The target was an MGMT family protein from Rothia terrae.

Target sequence: MDEERVEQVLQVVEQIPPGRVAIYGDIAAVVGESPRWVGRVMAEYGSNVAWWRVVNVKGQIPGHDISAKERWKAEKMLDEEGKLEMRRVRLALSNLNKPCEILGNKTL

Starting binder sequence: SIMEAFKKFLEFLKENMSTEEGIKKAIEILKEVLKEPLTPEEVMELRKENPLARIVFLYFNGGIFDKTGKITITINEEKLLKKLKKQ

Backbone model:
Amino acid sequence: MDEERVEQVLQVVEQIPPGRVAIYGDIAAVVGESPRWVGRVMAEYGSNVAWWRVVNVKGQIPGHDISAKERWKAEKMLDEEGKLEMRRVRLALSNLNKPCEILGNKTL
Amino acid sequence: SIMEAFKKFLEFLKENMSTEEGIKKAIEILKEVLKEPLTPEEVMELRKENPLARIVFLYFNGGIFDKTGKITITINEEKLLKKLKKQ
Repeated sequence: MDEERVEQVLQVVEQIPPGRVAIYGDIAAVVGESPRWVGRVMAEYGSNVAWWRVVNVKGQIPGHDISAKERWKAEKMLDEEGKLEMRRVRLALSNLNKPCEILGNKTL
Repeated sequence: SIMEAFKKFLEFLKENMSTEEGIKKAIEILKEVLKEPLTPEEVMELRKENPLARIVFLYFNGGIFDKTGKITITINEEKLLKKLKKQ
């Protein structure tokens, strides 16, 4: 997997503050990749970042909702039914920026 | 603590990565450090402050499939060695 393309995705995920989430498609749009590519990056490299803050449009991380739920609860992102309160917690695409520097350089 | 051990590993790697032997020794140290898992928060902190850590962590096979919320670490040693030799 192209390391620079992977790191771009990870650095966008690092922009997501506690208590907020972003969907795969918005991250993909920011970095100029497909949502499927972003999903593969998260599956393989998600341990590098706050992976529980990256969800599908239904507010799910397929196969990992149980593992993510403690993180969602701790960040106060759940509704009264125990599901991600997407209308409140979803970060708008405009709050995500494509990184200028990648591997071997500091972002700022 | 595991954070201090990992930071010492990064310092050793930085000081010794000019040779293949130095890199191989650093990888052996890394394997010893990683007998204890890192949390995602620990990984994020190390990544934030340590550019070399960003490279090292890309060669871990412990994605989000770890159901305990900790990184279960398998290192792709061959690819990591090749990457570090190019640095």

All structures and outcomes described here reflect how a computer model saw the interface, and none was measured in a laboratory.

## Design 1: L38N and K67M

The starting binder served as the first template, the best design so far on which mutations were made. Its loop residue L38 had no steady target contact, and K67, also in a loop, only grazed target S67. With L38N and K67M, predicted binding came out stronger than for the template.

Neither new residue touched the target steadily, so the cause was unclear. Elsewhere, binder L13 and K14 settled against target L108 and the F57 backbone hydrogen-bonded to target N48, while R47 stopped packing there. Both mutations were carried forward.

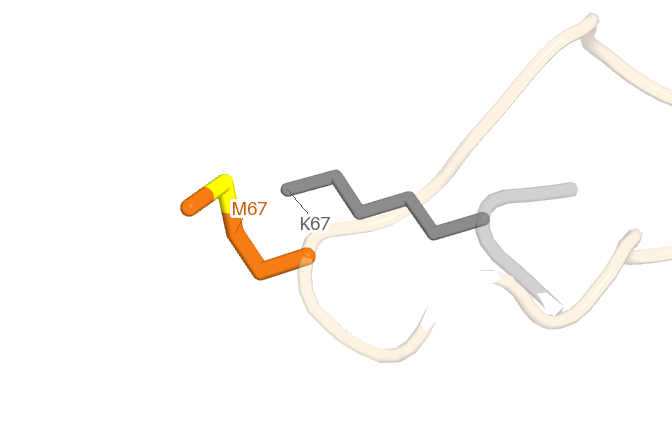
K67M, with the old binder laid onto the new pose, the old side chain gray and the new orange; target residues, blue in these close-ups, are too distant to appear. Throughout, dashed lines are the polar contacts of just the one model drawn; the description keeps to bonds found in a majority of the models.

## Design 2: M44A

M44, in binder helix 3, packed against target V49 and A50. M44A yielded a binder predicted to grip the target far less firmly than the template.

No reliable pose emerged. The methyl group of alanine probably could not reach the nonpolar loop patch that the long, flexible methionine had covered. M44 was retained.

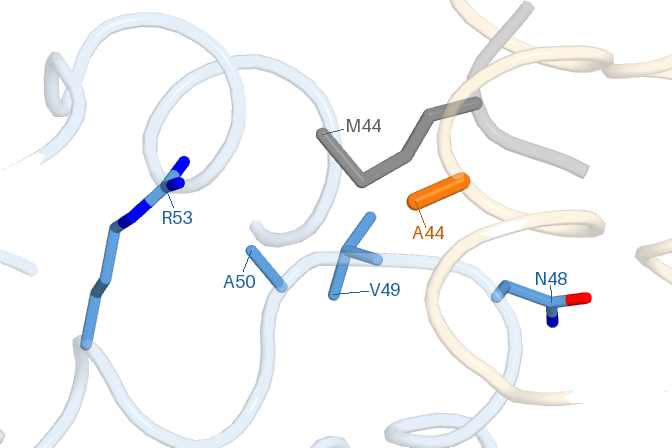
M44A beside target N48, V49, A50 and R53.

## Design 3: Y59K

Y59, in binder helix 4, packed against target E3 and hydrogen-bonded to it. Modelling Y59K suggested much poorer binding.

K59 still lay against E3 but formed neither a hydrogen bond nor a salt bridge. The binder shifted, gaining contacts that included a salt bridge from R54 to target E7, while L13, K14 and M17 left target L108. The broad ring may have seated the helix in a way that lysine could not, despite its complementary charge. The template stood.

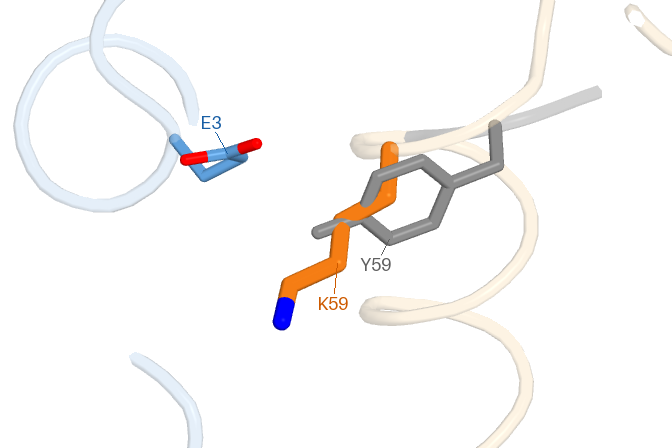
Y59K beside target E3.

## Design 4: R47H and I55V

Binder R47, in helix 3, formed salt bridges with target E7 and E14 and packed on L10. I55, in helix 4, brushed target L103 and G104. With R47H and I55V, computed binding came out far weaker than for the template.

The binder could not be placed with confidence. Histidine is shorter than arginine and mostly uncharged, so it plausibly failed to engage the glutamates, although I55V may have contributed. Neither mutation was kept.

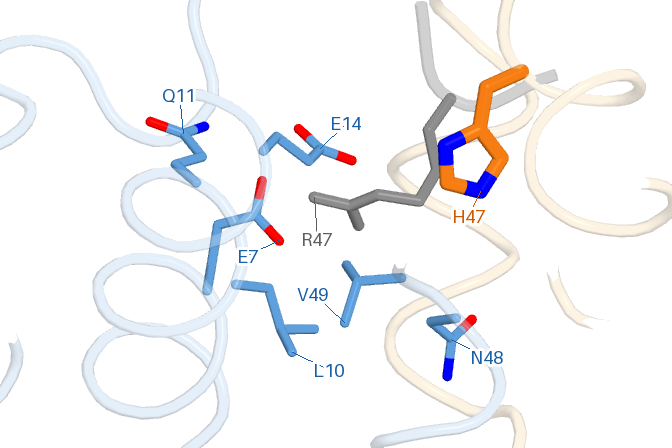
R47H near target E7, L10, E14 and N48.

## Design 5: R47K and N61F

Binder R47 still bridged target E7 and E14, while loop residue N61 hydrogen-bonded to target E44 and packed on Y45. R47K with N61F yielded a binder expected to hold the target more firmly than the template.

K47 kept only the E14 salt bridge, but binder R54 now paired with both E7 and E14. F61 packed on Y45 without the hydrogen bond to E44. Binder P40 gained contact with target V49, and Y59 lost its hydrogen bond to E3. Preserved positive charge and an aromatic partner for Y45 were both plausible benefits, but their effects could not be separated. This design became the template.

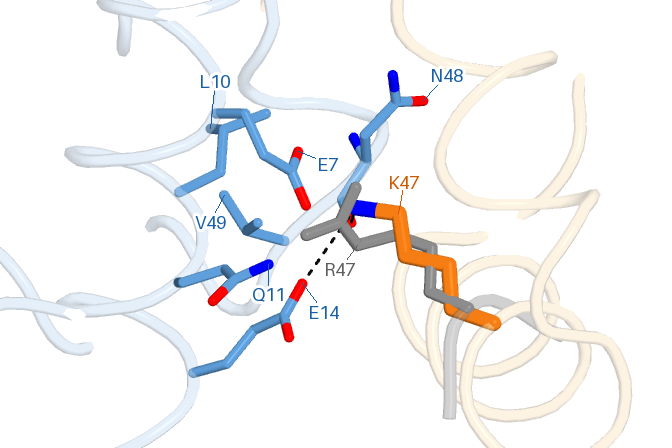
R47K near target E7, L10, E14 and N48.

## Design 6: L58M and I71E

L58, in binder helix 4, packed on target E3, V6 and E7, and its backbone hydrogen-bonded to Y45. Loop residue I71 lightly touched target S47. Predictions for L58M with I71E suggested much poorer binding.

M58 packed on E3, E7 and Y45 but no longer on V6, and E71 found no steady partner. Despite some gains elsewhere, binder G62 lost its backbone hydrogen bond with target G46, and K79 its salt bridge with E3. Branched leucine may have fitted this site better, though the added negative charge could also have mattered. The template was unchanged.

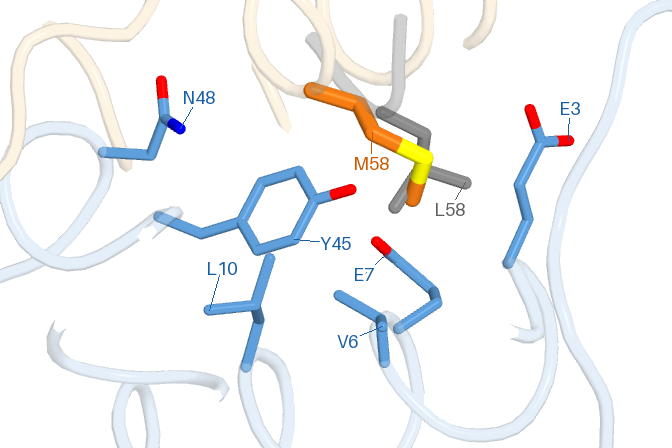
L58M among target E3, V6, E7, L10 and Y45.

## Design 7: K47I and K79R

Binder K47 formed a salt bridge with target E14, and K79, in helix 5, formed one with target E3. With K47I and K79R, modelled binding came out far weaker than for the template.

No dependable pose was found. Arginine preserved the charge at 79, whereas isoleucine removed it at 47, making K47I the likelier cause, though it was not tested alone. Both lysines stayed.

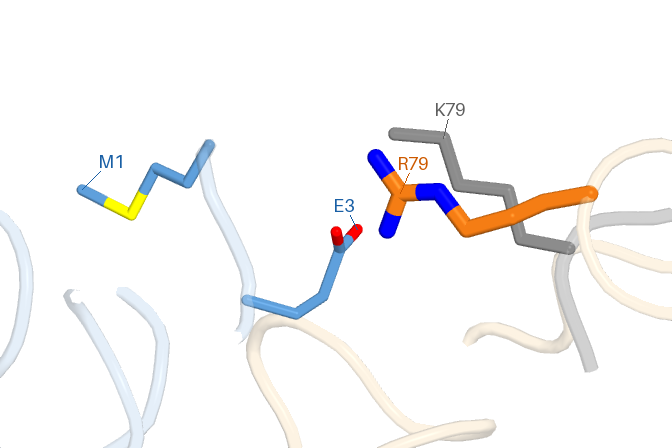
K79R near target M1 and E3, with the variant laid onto the earlier pose.

## Design 8: N38W and F57L

Binder N38 only skimmed target S47. F57, in helix 4, packed on target N48 and hydrogen-bonded to it through the backbone. N38W with F57L yielded a binder predicted to grip much less firmly than the template.

Its position on the target was uncertain. Tryptophan may have crowded the approach to S47, or leucine may have been a poor substitute for a flat ring against N48. Both mutations were discarded.

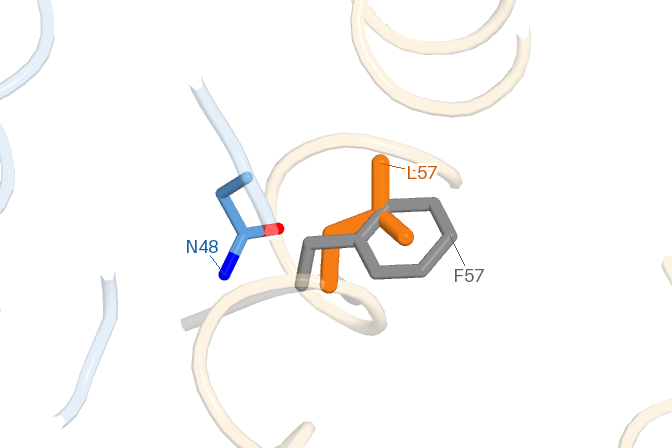
F57L beside target N48.

## Design 9: N38H and F60L

Binder loop residues N38 and F60 made only glancing contact with target S47 and N48, respectively. Modelling N38H with F60L suggested poorer binding.

H38 had no steady contact, and L60 just brushed target Y45 and N48. Binder G62 lost its hydrogen bonds with the backbone of target G46 and S47. One or both mutations had probably disturbed the alignment of that binder loop. The template remained.

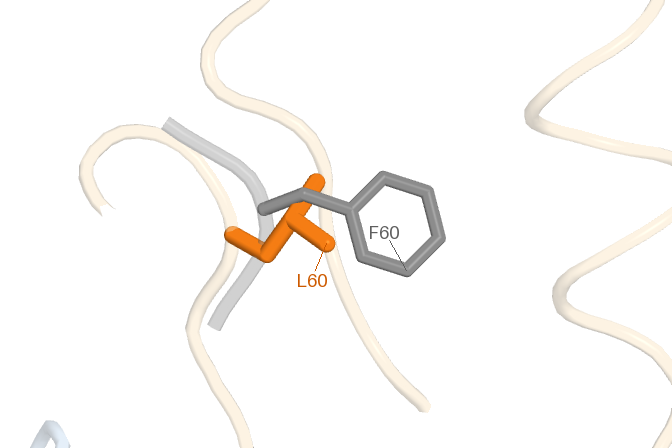
F60L, with no target residue near enough to be drawn.

## Design 10: T39L and G63F

In the binder's loops, T39 grazed target S47, and G63 made backbone-to-backbone hydrogen bonds with target E44 and S47. With T39L and G63F, predicted binding came out far weaker than for the template.

There was no credible pose. Glycine permits close approach and backbone angles that other residues seldom adopt, so phenylalanine probably disrupted the pairing, although T39L could have shared responsibility. Neither was carried forward.

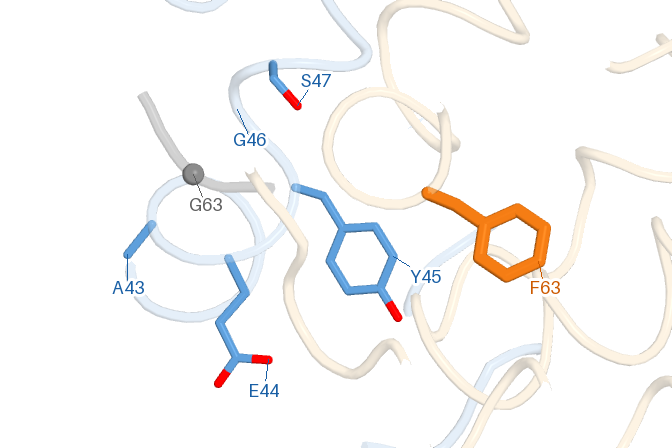
G63F against target residues A43 to S47, with the variant laid onto the earlier pose.

## Design 11: F60V

The large ring of binder F60 made only marginal contact with target N48. F60V yielded a binder expected to grip the target more firmly than the template.

The V60 backbone hydrogen-bonded to N48, and binder N38 gained a hydrogen bond to the backbone of target S47. Since neither bond involved the valine side chain, its compact, β-branched shape probably helped by positioning the loop. This design became the template.

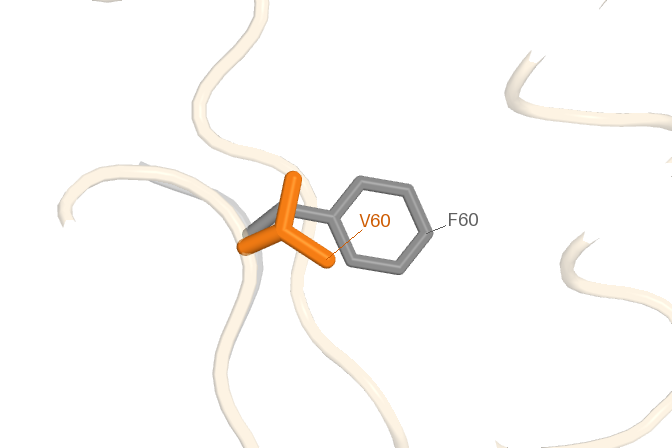
F60V, with no target residue within drawing range.

## Design 12: K83Q

K83, in binder helix 5, packed against target L103. Modelling K83Q suggested essentially unchanged binding.

Q83 touched L103 only lightly, so neither the charge nor the closer packing of lysine appeared important. With no clear gain, the template kept K83.

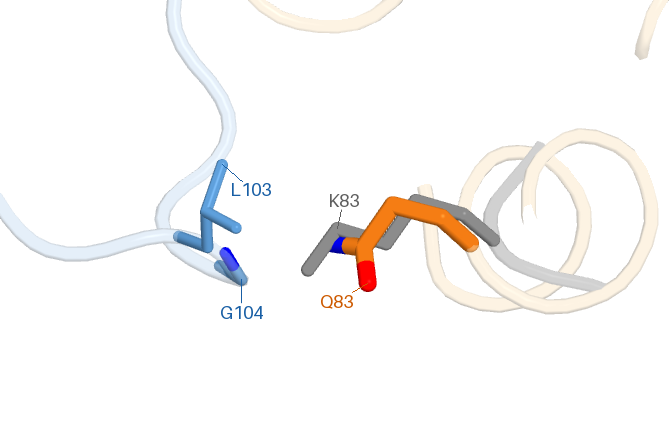
K83Q beside target L103 and G104.

## Design 13: F57V and Y59R

Binder F57 packed on target N48 and bonded to it through the backbone, while Y59 rested on target E3. With F57V and Y59R, computed binding came out much weaker than for the template.

No trustworthy pose resulted. Helix 4 had lost both aromatic rings, and valine also favors helices poorly. The result agreed with Y59K in suggesting that positive charge could not replace tyrosine, but it did not isolate either mutation. Both were dropped.

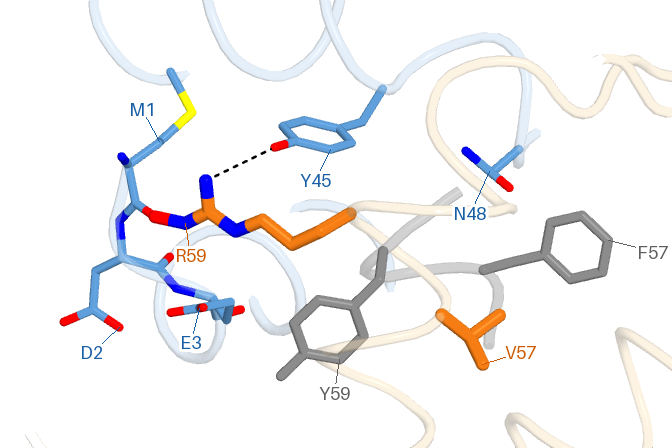
Y59R and F57V near target M1, D2, E3, Y45 and N48.

## Design 14: E41K and L58P

E41, in binder helix 3, formed a salt bridge with target R71. L58 packed on target E3, V6, E7 and L103, with a backbone hydrogen bond to Y45. E41K with L58P yielded a binder predicted to hold on far less firmly than the template.

The complex had no well-defined pose. Lysine would be expected to repel R71, and proline to distort helix 4 while removing the leucine's packing. Either could have sufficed, and the template stood.

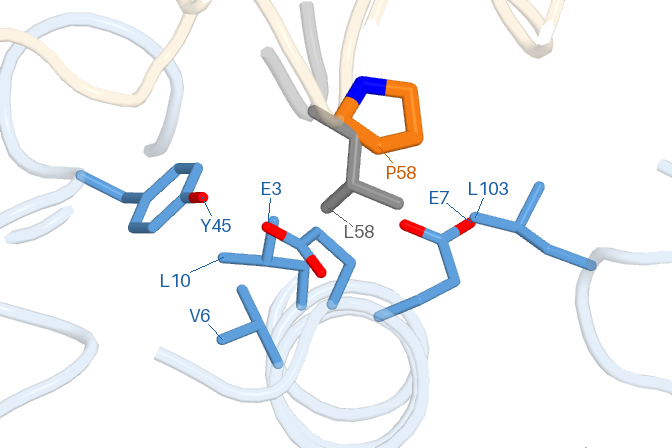
L58P near target E3, V6, E7, Y45 and L103, with the variant laid onto the earlier pose.

## Design 15: M44Y

In this template, binder M44 packed against target A50. Predictions for M44Y suggested poorer binding.

Y44 made no steady contact, and binder F57 stopped packing on target N48. Together with M44A, this implied that the site needed both reach and flexibility: alanine seemed too short, and tyrosine too rigid or bulky. M44 was kept.

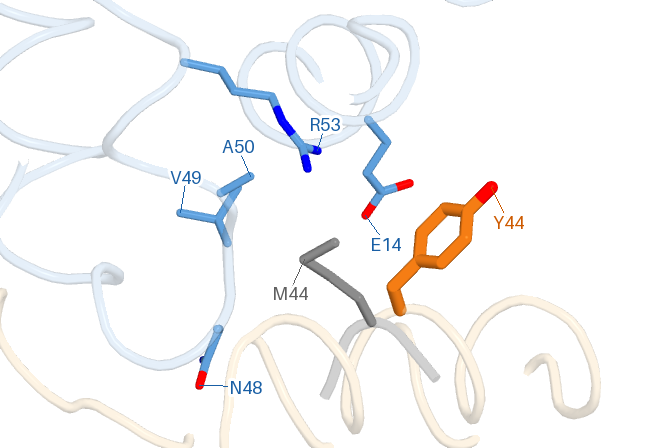
M44Y near target E14, N48, V49, A50 and R53.

## Design 16: L58F and V60L

Binder L58 lay against target E3, V6, E7 and L103, and the backbones of L58 and V60 hydrogen-bonded to target Y45 and N48, respectively. With L58F and V60L, modelled binding came out far weaker than for the template.

F58 kept the leucine's packing partners and added Y45, but its backbone bond was gone, and L60 had no steady contact. Some contacts appeared elsewhere, yet binder N38, F57 and G62 lost interactions with target S47, N48 and G46, respectively. The larger side chains may have pushed the binder out of register with this stretch. Neither was retained.

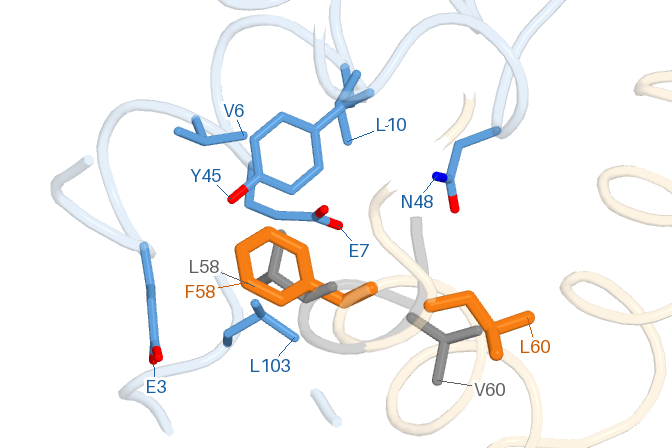
L58F and V60L near target E3, V6, E7, Y45, N48 and L103.

## Design 17: V60H and K83G

The backbone of binder V60 bonded to target N48, and K83 packed on target L103. V60H with K83G yielded a binder expected to grip far less firmly than the template.

The prediction did not settle on a pose. The earlier tolerance of K83Q pointed toward histidine upsetting the loop, but glycine could also have destabilized helix 5. The template was unchanged.

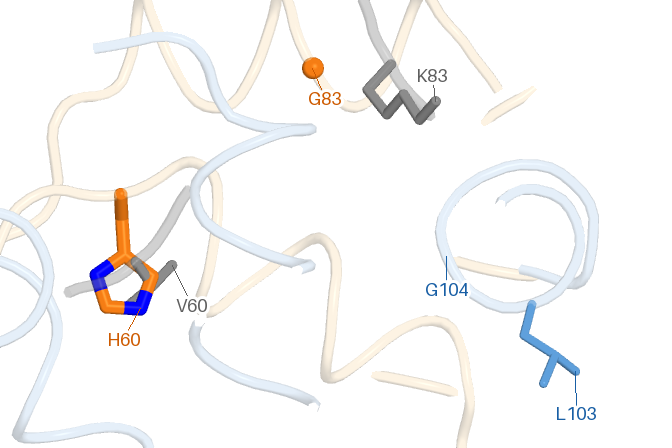
V60H and K83G, with target L103 and G104.

## Design 18: P51L

P51, in binder helix 4, only brushed target L108. Modelling P51L suggested much poorer binding.

L51 packed on target I102, but the binder shifted. N38 lost its hydrogen bond to target S47, and P40 its packing on S47 and V49. The new nonpolar contact apparently came at the expense of the established fit, and proline may also have shaped the start of the helix. P51 was retained.

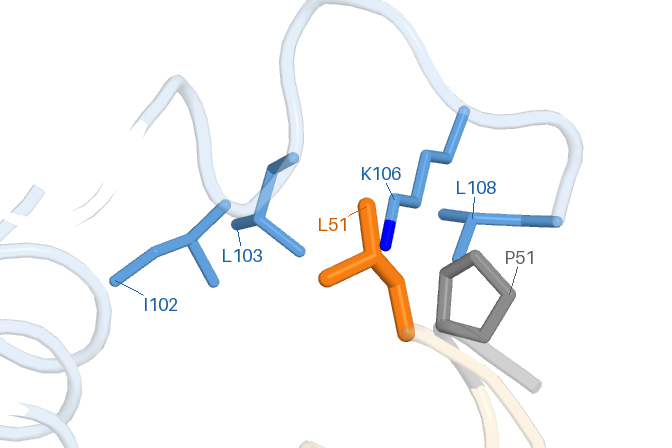
P51L near target I102, L103, K106 and L108, with the old binder laid onto the new pose.

## What the predictions favored

The best binder was design 11, carrying L38N, R47K, F60V, N61F and K67M. Its predicted binding was far stronger than that of the starting binder, and its interface was modelled with confidence.

Final binder sequence: SIMEAFKKFLEFLKENMSTEEGIKKAIEILKEVLKEPNTPEEVMELKKENPLARIVFLYVFGGIFDMTGKITITINEEKLLKKLKKQ

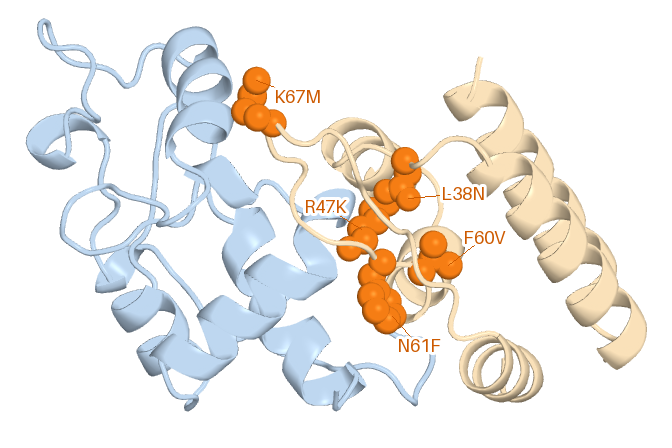
The final complex, with the target pale blue, the binder pale orange and the mutated side chains as orange spheres.

The predictions favored a close fit along target E44 to N48. Binder N38 and the backbones of F57, L58, V60 and G62 hydrogen-bonded to this stretch, while F57 packed on N48 and F61 on E44 and Y45. Compact valine was preferred at 60, the only single mutation to improve predicted binding, and glycine appeared worth keeping at 63.

Around this center, the favored binder offered complementary charges: K47 and R54 for the acidic patch at target E7 and E14, K79 for E3, and E41 for R71. Packing came from P40 on target S47, V49 and W52, flexible M44 on A50, branched L58 on E3, V6, E7 and L103, and aromatic Y59 on E3. Position 83 accepted either lysine or glutamine.

Single mutations argued against alanine or tyrosine at 44, lysine at 59 and leucine at 51. Paired mutations argued, less decisively, against removing the charge at 47, reversing it at 41, replacing F57 or L58, and adding bulk at 38, 60 or 63.